# Editing an antibody Fv against a halobacterial winged helix-turn-helix regulator

The surface this Fv covered was an acidic face of a winged helix-turn-helix transcriptional regulator from Halobacteria, formed by two helices and the loops following them. All binding outcomes here are predictions drawn from modeled target–binder complexes, and nothing was measured.

Target: MGDSDESGDRGGRRPVVSDEQILELILDSSDPVVSAPELASEFPVSKTAVYKRLRDLQDRRLVDSKKIGQGRAWWITSEGREFLDDPE

Starting Fv: VH: QVQLVESGPALVKPTQTLTLTCSFSGFSLTTPNLGVSWIRQPPGKALEWLALIMYNDDKGYSSSLKTRLTISKDTSKSQVVLTMTNMDPVDTATYYCARTKFRLVKKYYPLNLWGRGTLVTVSS VL: QPVLTQPPSASGTPGQRVTISCSGSSSLSDNIHISWYQQVPGTAPKLLIYGNKHRRSGVPDRFSGSKSATSASLAISGLQSEDEADYYCAASDGSLGFSTVFGGGTKLTVL

Predicted starting complex, target first:
């Protein structure tokens, strides 16, 4: 993989999974909260990548979380639901 | 602000083709998973879904009206167009366009914002 | 897609809880998702409930939705005079192309 010319790589570094897809998975989950491993099992991304995305969403107030044992529970906020309802 | 506005003729004669345009602002069909539907409502009667076009040009049509309907979009003009052939007085209705947001996980598409509607009367 | 049957009318007095049913002609499988729309006479419909139970942003929490294998329900608690409207359920199944079916609508009167 010695390909250094990335002229066709305009969108290749974009997240495979959008913020909206992550929020939709949390919203439409049958459980009231989810974990990063649960989310990662639904997308072709690592648990670490999902966790970083969840932290970013939390910084933007679209999700919230609580540490539970060795893991962390995540849920969508009212601001997150509003984000999904109005894509602007 | 997000808005959709229907336009087209108020009166159409039987057998003519109806052309309706949905002009929208505050969103773009370059945004993934957005689409526009057409719905009609005869006076005093129930809503009837007609057709849908998504950002990627995927389309759906009412099975009972499929042969009479064509939906298309012009993303650069922020417009969606519906044509309905062979109009009949029973097609008299208020026609709405509405934005949908396709939900990827559970795969459903609520109509989350509606235009005000335009009345189309089919009469000689 | 199932045919959706709603009672043509419902009524209640202010403060009461009212439910509006939406019965499927066939099973409302897990792939079928119900939304609810409110239409005040002379106006366009607006989305209240999607994904069977999720309130649209800005919809009061006295509106709630549920779905079972054969039916869906819209419940309105603490009924108010402004709730007088027509209510429509709709079903979609995005796993098999795009198709939406509306129920026949229910006229809710607040007495």
């Amino acid at each position: 993989m010695g390909d250094s010319d990335e002229s066709g790589d305009r969108g290749g570094r974009r997240p495979v999974v959008s913020d909206e897809q992550i929020l939709e998975l949390i919203l439409d989950s049958s459980d009231p909260v989810v974990s990063a491993p649960e989310l990662a099992s639904e997308f072709p991304v690592s648990k670490t990548a999902v966790y970083k995305r969840l932290r970013d969403l939390q910084d933007r107030r679209l999700v919230d979380s609580k540490k539970i044992g060795q893991g962390r529970a995540w849920w969508i906020t009212s601001e997150g639901r509003e984000f999904l309802d109005d894509p602007e | 602000q997000v808005q959709l506005v229907e336009s087209g003729p108020a009166l159409v004669k039987p057998t003519q083709t109806l052309t309706l345009t949905c002009s929208f602002s505050g969103f773009s069909l370059t945004t993934p998973n957005l689409g526009v539907s057409w719905i009609r409502q005869p006076p005093g009667k129930a809503l009837e879904w007609l057709a849908l076009i998504m950002y990627n040009d995927d389309k759906g049509y009412s099975s009972s009206l499929k042969t009479r309907l064509t939906i298309s979009k012009d993303t650069s003009k922020s417009q969606v167009v519906l044509t309905m052939t062979n109009m009949d007085p029973v097609d008299t209705a208020t026609y709405y366009c509405a934005r949908t947001k396709f939900r990827l996980v559970k795969k459903y598409y609520p109509l989350n914002l509606w235009g005000r509607g335009t009345l189309v009367t089919v009469s000689s | 897609q199932p045919v959706l049957t709603q009672p043509p009318s419902a009524s209640g007095t202010p403060g009461q809880r009212v439910t509006i049913s939406c019965s499927g002609s066939s099973s409302l499988s897990d792939n079928i998702h119900i939304s609810w729309y409110q239409q005040v006479p002379g106006t366009a419909p607006k989305l209240l409930i999607y994904g069977n139970k999720h309130r649209r942003s800005g919809v009061p929490d006295r509106f709630s939705g549920s779905k079972s294998a054969t039916s869906a329900s819209l419940a309105i608690s603490g009924l108010q005079s402004e709730d007088e409207a027509d209510y429509y359920c709709a079903a979609s199944d995005g796993s098999l192309g795009f198709s939406t079916v509306f129920g026949g609508g229910t006229k809710l009167t607040v007495l």

Numbering runs sequentially along each chain. Binder residues are marked VH or VL, and all others belong to the target. VH CDR-H3 lay along the helix bearing Glu20, Gln21, Glu24, Leu25 and Asp28, while VL CDR-L2 and its neighboring framework reached Leu27, Asp28, Glu82 and Asp85. Each variant was compared with the working design, the best so far, initially the starting Fv.

## VH L34D/Y108F

VH L34D/Y108F was predicted to be damaging, and the variant could not be placed reliably on the target. VH Tyr108 in CDR-H3 had hydrogen bonded to Asp28, which phenylalanine cannot do. VH Leu34 in CDR-H1 had no consistent contact, but aspartate added negative charge against an acidic target. Either edit could have been responsible.

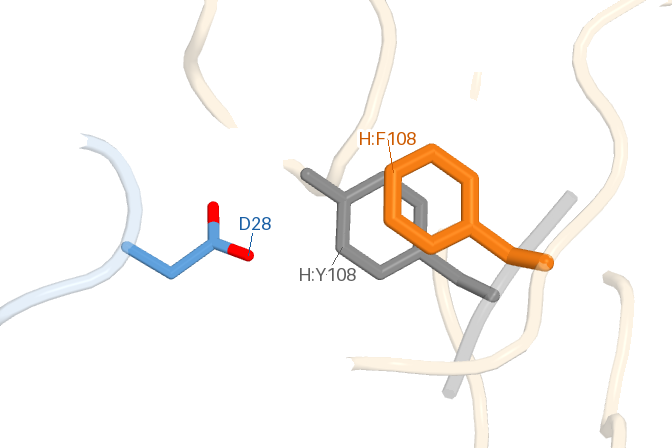
VH Y108F beside Asp28, with the old side chain gray, the new one orange and target residues blue. In every panel, a dashed line is a polar contact in that particular model; a bond that most other predictions lack is treated as absent in the text.

## VH G26H and VL Y50W

VH G26H with VL Y50W scored level with the working design. Tryptophan kept the framework residue VL Tyr50's contact with Leu27 but lost its hydrogen bond to Asp85, suggesting that bond was dispensable. In CDR-H1, histidine gave up VH Gly26's faint contact with Glu88. The pose shifted, and VH Lys101 met Pro87.

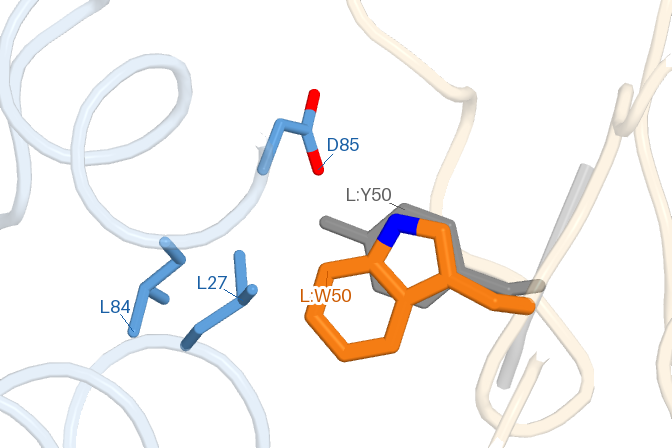
VL Y50W with target Leu27, Leu84 and Asp85.

## VH K101L/R103V

The CDR-H3 pair VH K101L/R103V scored below the working design and gave no dependable pose. VH Lys101 had formed a salt bridge with Glu20, and VH Arg103 with Glu24 and Asp85. Aliphatic side chains can replace none of these, though the two losses could not be weighed separately.

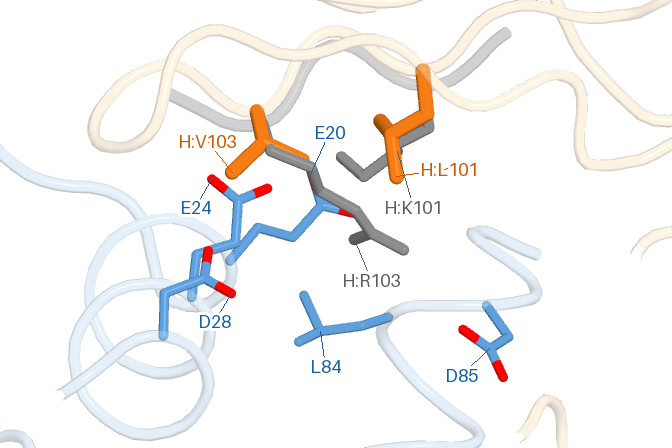
VH K101L/R103V laid onto the earlier design's pose, with target Glu20, Glu24 and Asp85.

## VH V105S and VL R55N

Combining VH V105S with VL R55N was predicted to be harmful, leaving the binding mode uncertain. VH Val105 had rested against Glu24 and Leu25, and serine offers a leucine little nonpolar surface. VL Arg55 in CDR-L2 had only grazed Asp85, so the valine seemed the likelier loss.

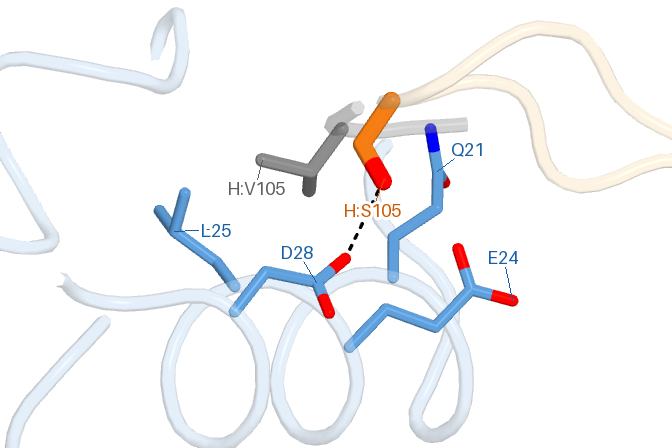
VH V105S with target Gln21, Glu24, Leu25 and Asp28.

## VH L34F/F102D

VH L34F/F102D also scored below the working design, with no trustworthy complex. VH Leu34 had no regular contact and VH Phe102 only brushed Glu24, so direct contacts explain little. Aspartate may have been repelled by the acidic helix, or either edit may have disturbed the loops.

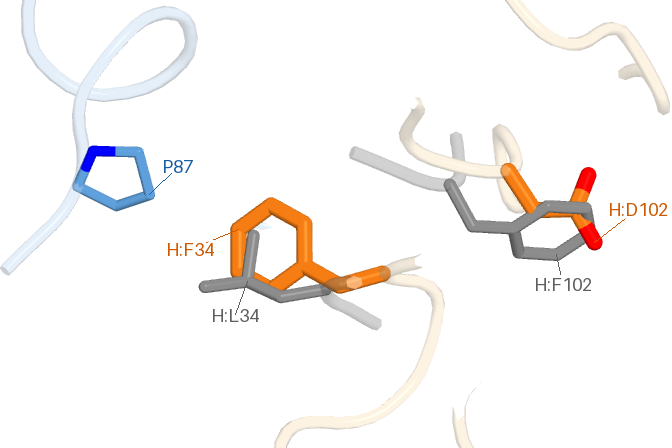
VH L34F/F102D with target Pro87.

## VH G26H/K106N

VH G26H/K106N was predicted to be harmless. VH Lys106 in CDR-H3 had leaned on Asp28, and asparagine kept that contact while adding a hydrogen bond, so a neutral donor apparently sufficed here. VH His26 again stayed clear of the target, and VL Ser57 gained a hydrogen bond to Asp85.

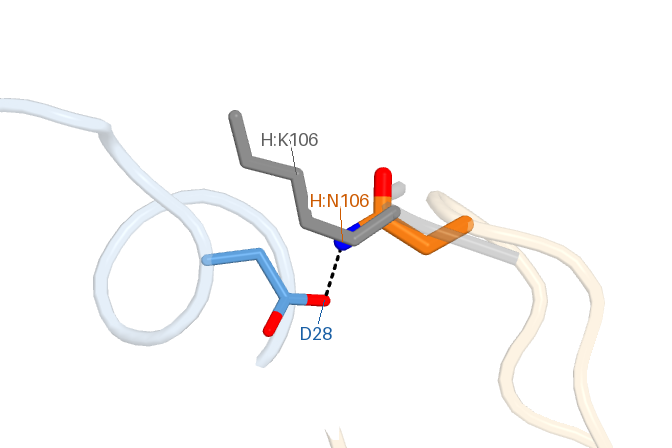
VH K106N with target Asp28.

## VL R55P/S57Y

The CDR-L2 edits VL R55P/S57Y were predicted to be tolerated. Like VL Ser57, tyrosine contacted Glu82 and Asp85 and kept a backbone hydrogen bond to Asp85. It also reached Ser78 and hydrogen bonded to Glu82, without net benefit. Proline exchanged VL Arg55's marginal contact with Asp85 for one with Arg81.

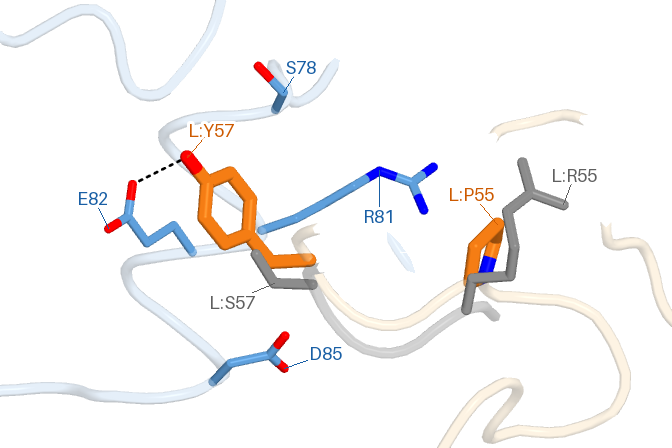
VL R55P/S57Y with target Ser78, Arg81, Glu82 and Asp85.

## VH V105K and VL Y50A

VH V105K with VL Y50A was predicted to be severely damaging, and no credible pose emerged. Lysine put a charge where VH Val105 had met Leu25, while alanine removed the VL Tyr50 ring that covered Leu27 and bonded to Asp85. Disturbing both leucine contacts plausibly outweighed any attraction from the extra positive charge.

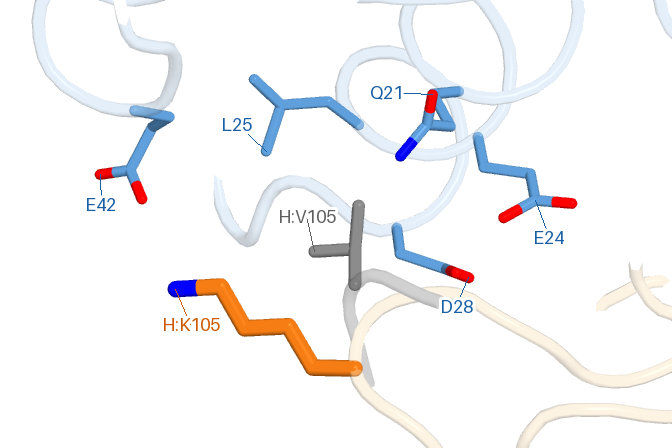
VH V105K laid onto the earlier design's pose, with target Gln21, Glu24, Leu25 and Asp28.

## VH R103Q and VL H54I

Pairing VH R103Q with VL H54I left the prediction essentially unchanged. Glutamine lost both of VH Arg103's salt bridges and only skimmed Glu24. Isoleucine kept VL His54's contact with Leu27 but not its hydrogen bond to Asp28. VL Tyr50 slipped off Leu27, while VH Lys101 reached Pro87. The arginine's charge thus looked expendable.

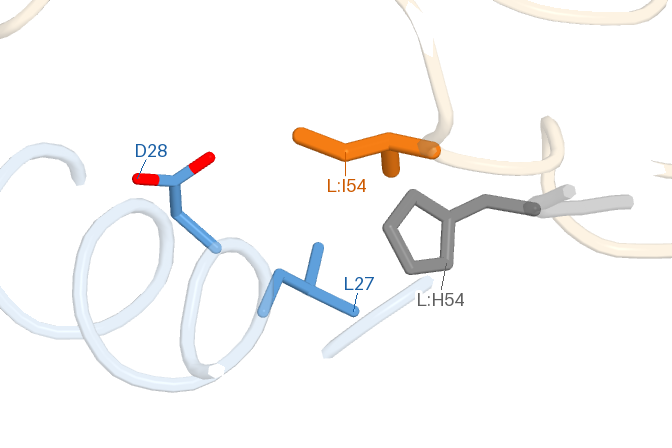
VL H54I with target Leu27 and Asp28.

## VH N112F and VL S57G

VH N112F with VL S57G was predicted to be tolerated. VH Asn112 in CDR-H3 had been at the fringe of Asp85, whereas phenylalanine lay against Asp86. Glycine lost VL Ser57's side-chain contacts with Glu82 and Asp85 but kept the backbone hydrogen bond, which needs no side chain. Nearby, VH Leu113 met Glu88, and VL Arg56 moved from Asp85 to the Asp86 backbone.

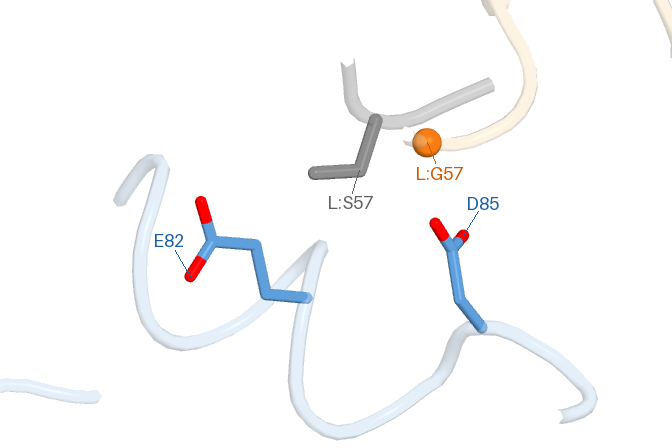
VL S57G with target Glu82 and Asp85.

## VH K107G and VL R56P

VH K107G with VL R56P scored below the working design, without a convincing pose. VL Arg56 had lain against Asp85, and proline removed both its charge and its backbone NH. VH Lys107 had no stable contact, but glycine cost another positive charge and may have loosened CDR-H3.

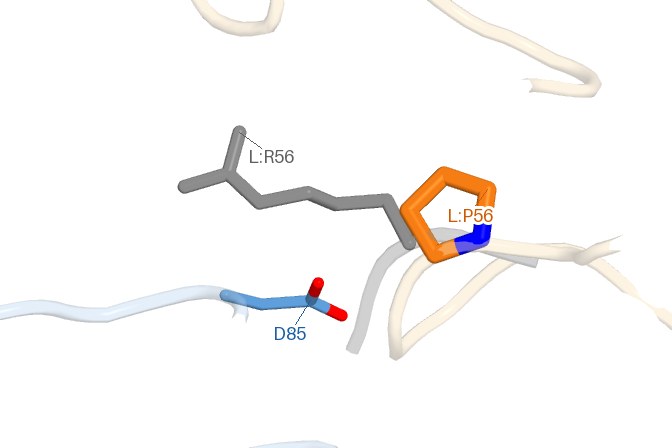
VL R56P with target Asp85.

## VH F102N/L104N

VH F102N/L104N was predicted to be very harmful, and its position on the target was unresolved. VH Leu104 had pressed against Gln21 and made a backbone hydrogen bond to Glu24, which VH Phe102 touched only lightly. Two polar replacements may have cost both nonpolar contact and the loop shape supporting that bond.

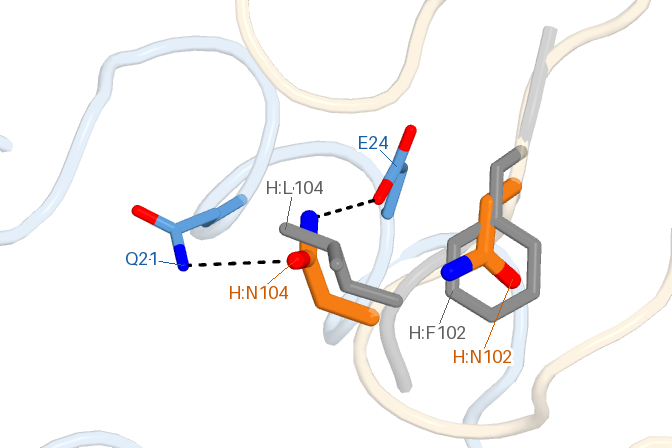
VH F102N/L104N with target Gln21 and Glu24.

## VH R103F/K106R

VH R103F/K106R scored far above the working design and replaced it. Phenylalanine surrendered VH Arg103's salt bridges but stayed against Glu24, while VH Arg106 made light contact with Glu24 and Asp28 where lysine had rested on Asp28. VH Lys101 gained Pro87, and VL Tyr50 and VL Arg56 lost contact with Leu27 and Asp85, respectively.

These contacts hardly explain so large a gain. The ring may have suited the aliphatic stem of Glu24 and nearby Leu84, but neither edit was tested alone.

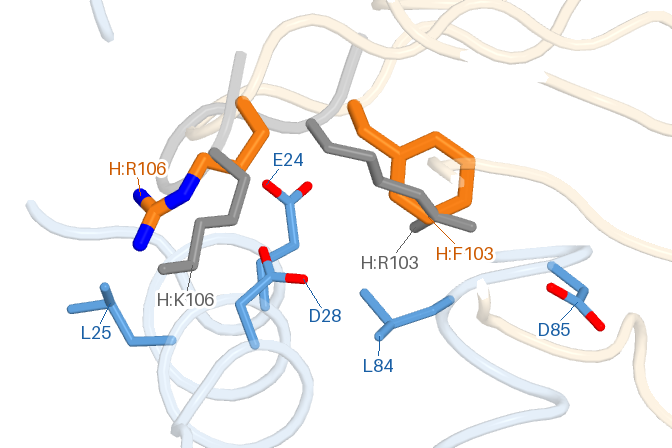
VH R103F/K106R with target Glu24, Leu25, Asp28, Leu84 and Asp85.

## VH R99V and VL F98Y

Against the new working design, VH R99V with VL F98Y was predicted to be damaging. VH Arg99, at the base of CDR-H3, traded a salt bridge with Asp86 for a valine contact with Pro87. VL position 98 in CDR-L3 stayed off the target. VH Arg106 gained bonds to Glu24 and Asp28, but VH Tyr108 lost its bond to Asp28. The missing salt bridge was a plausible cause.

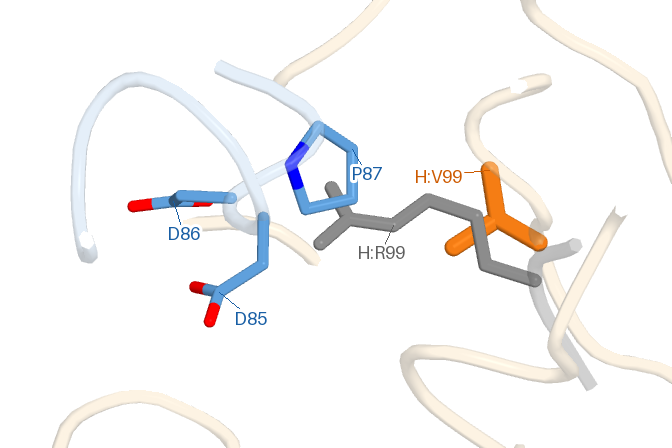
VH R99V with target Asp85, Asp86 and Pro87.

## VH Y108W and VL K53R

VH Y108W with VL K53R was predicted to be advantageous and became the working design. Tryptophan stayed against Asp28 but lacked the tyrosine's hydrogen bond. VL Lys53 in CDR-L2 had made no lasting contact, whereas arginine formed a salt bridge with Asp28 and hydrogen bonded to the backbone of Asp28 and Ser29.

A guanidinium group can serve several acceptors at once, which probably suited this helix end. VH Arg106 also gained a salt bridge with Asp28 and a backbone hydrogen bond to Glu24, so the credit could not be assigned to one edit.

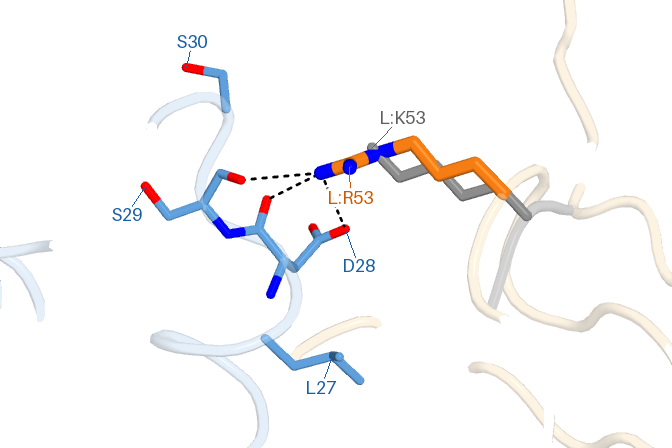
VL K53R with target Leu27, Asp28, Ser29 and Ser30.

## VL R55Q/F98M

VL R55Q/F98M was predicted to be harmless. Neither original residue had a persistent contact in this design. Glutamine just reached Arg81 and Asp85, and methionine remained away from the target. VH Thr31 gained a hydrogen bond to Glu88 while VL Arg56 lost close contact with Asp85, changes that may have offset each other.

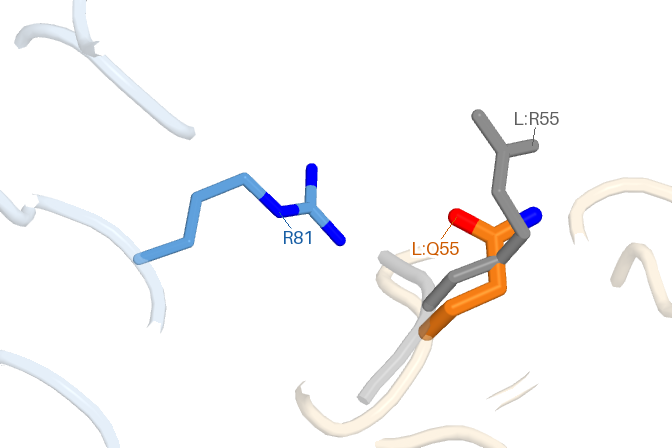
VL R55Q with target Arg81.

## VH R106K and VL Y50R

VH R106K with VL Y50R scored far below the working design. Lysine kept the Asp28 salt bridge but lost VH Arg106's contact and backbone hydrogen bond with Glu24. VL Arg50 paired with Asp85 in place of the tyrosine's contact with Leu27. VH Val105 also left Leu25, VH Trp108 left Asp28, and VL Arg53 lost its salt bridge. One new ion pair apparently could not repay this wider loosening.

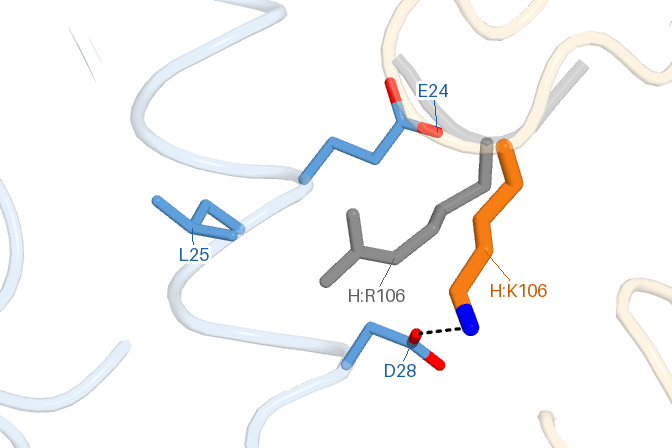
VH R106K with target Glu24, Leu25 and Asp28.

## VH F103N and VL R56Y

VH F103N with VL R56Y was predicted to be strongly damaging. Asparagine hydrogen bonded to Glu24 but lost VH Phe103's contact with Leu84. Tyrosine remained against Asp85 without VL Arg56's salt bridges to Asp85 and Asp86, and VH Arg106 let go of Glu24. Lost nonpolar contact and lost charge pairing may both have contributed.

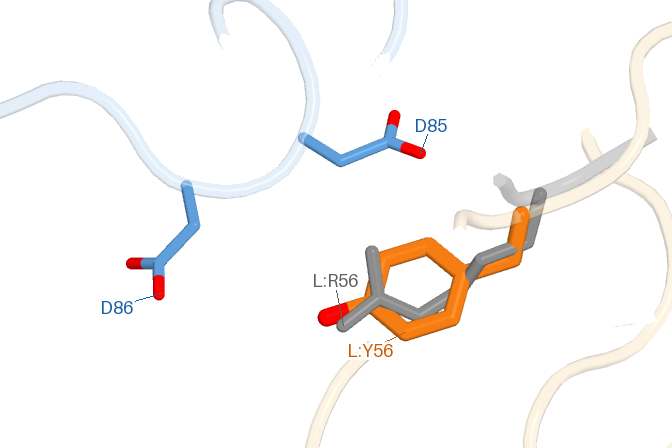
VL R56Y with target Asp85 and Asp86.

## What the target wants from a binder

The best design carried VH R103F/K106R/Y108W and VL K53R. It scored far above the starting Fv, with moderate confidence in its modeled interface.

Final Fv: VH: QVQLVESGPALVKPTQTLTLTCSFSGFSLTTPNLGVSWIRQPPGKALEWLALIMYNDDKGYSSSLKTRLTISKDTSKSQVVLTMTNMDPVDTATYYCARTKFFLVRKWYPLNLWGRGTLVTVSS VL: QPVLTQPPSASGTPGQRVTISCSGSSSLSDNIHISWYQQVPGTAPKLLIYGNRHRRSGVPDRFSGSKSATSASLAISGLQSEDEADYYCAASDGSLGFSTVFGGGTKLTVL

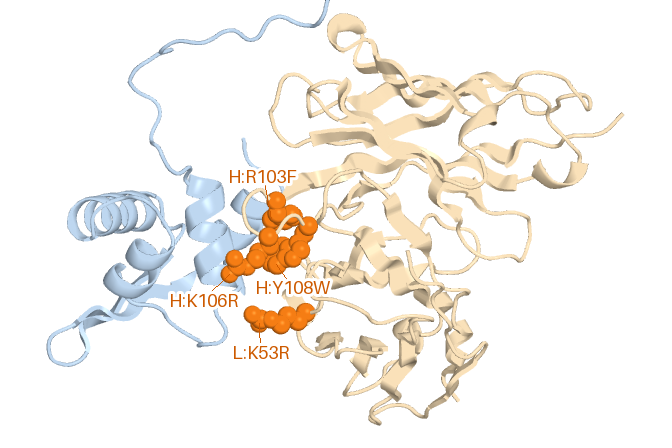
The whole final complex, with the target pale blue, the binder pale orange and side chains that differ from the start as orange spheres.

Because edits came in pairs, preferences at single positions are inferences. The predictions favor positive charges placed at particular carboxylates: VH Lys101 at Glu20, VH Arg106 and VL Arg53 at Asp28, VH Arg99 at Asp86, and VL Arg56 at Asp85 and Asp86.

Between those charges, they favor nonpolar side chains: VH Phe103 against Glu24 and Leu84, VH Leu104 at Gln21, VH Val105 at Leu25, and an aromatic ring at VL 50 over Leu27. VH Trp108 and VL His54 complete the surroundings of Asp28, and backbone hydrogen bonds from VH 104–106 hold Glu24. VL 57 appears permissive, as do VH 26 and, for proline or glutamine, VL 55.

The predictions argue against adding aspartates, putting polar residues at VH 102, 104 or 105, or replacing VL Arg56. They also discourage trading a leucine contact for a charge, even on so acidic a surface.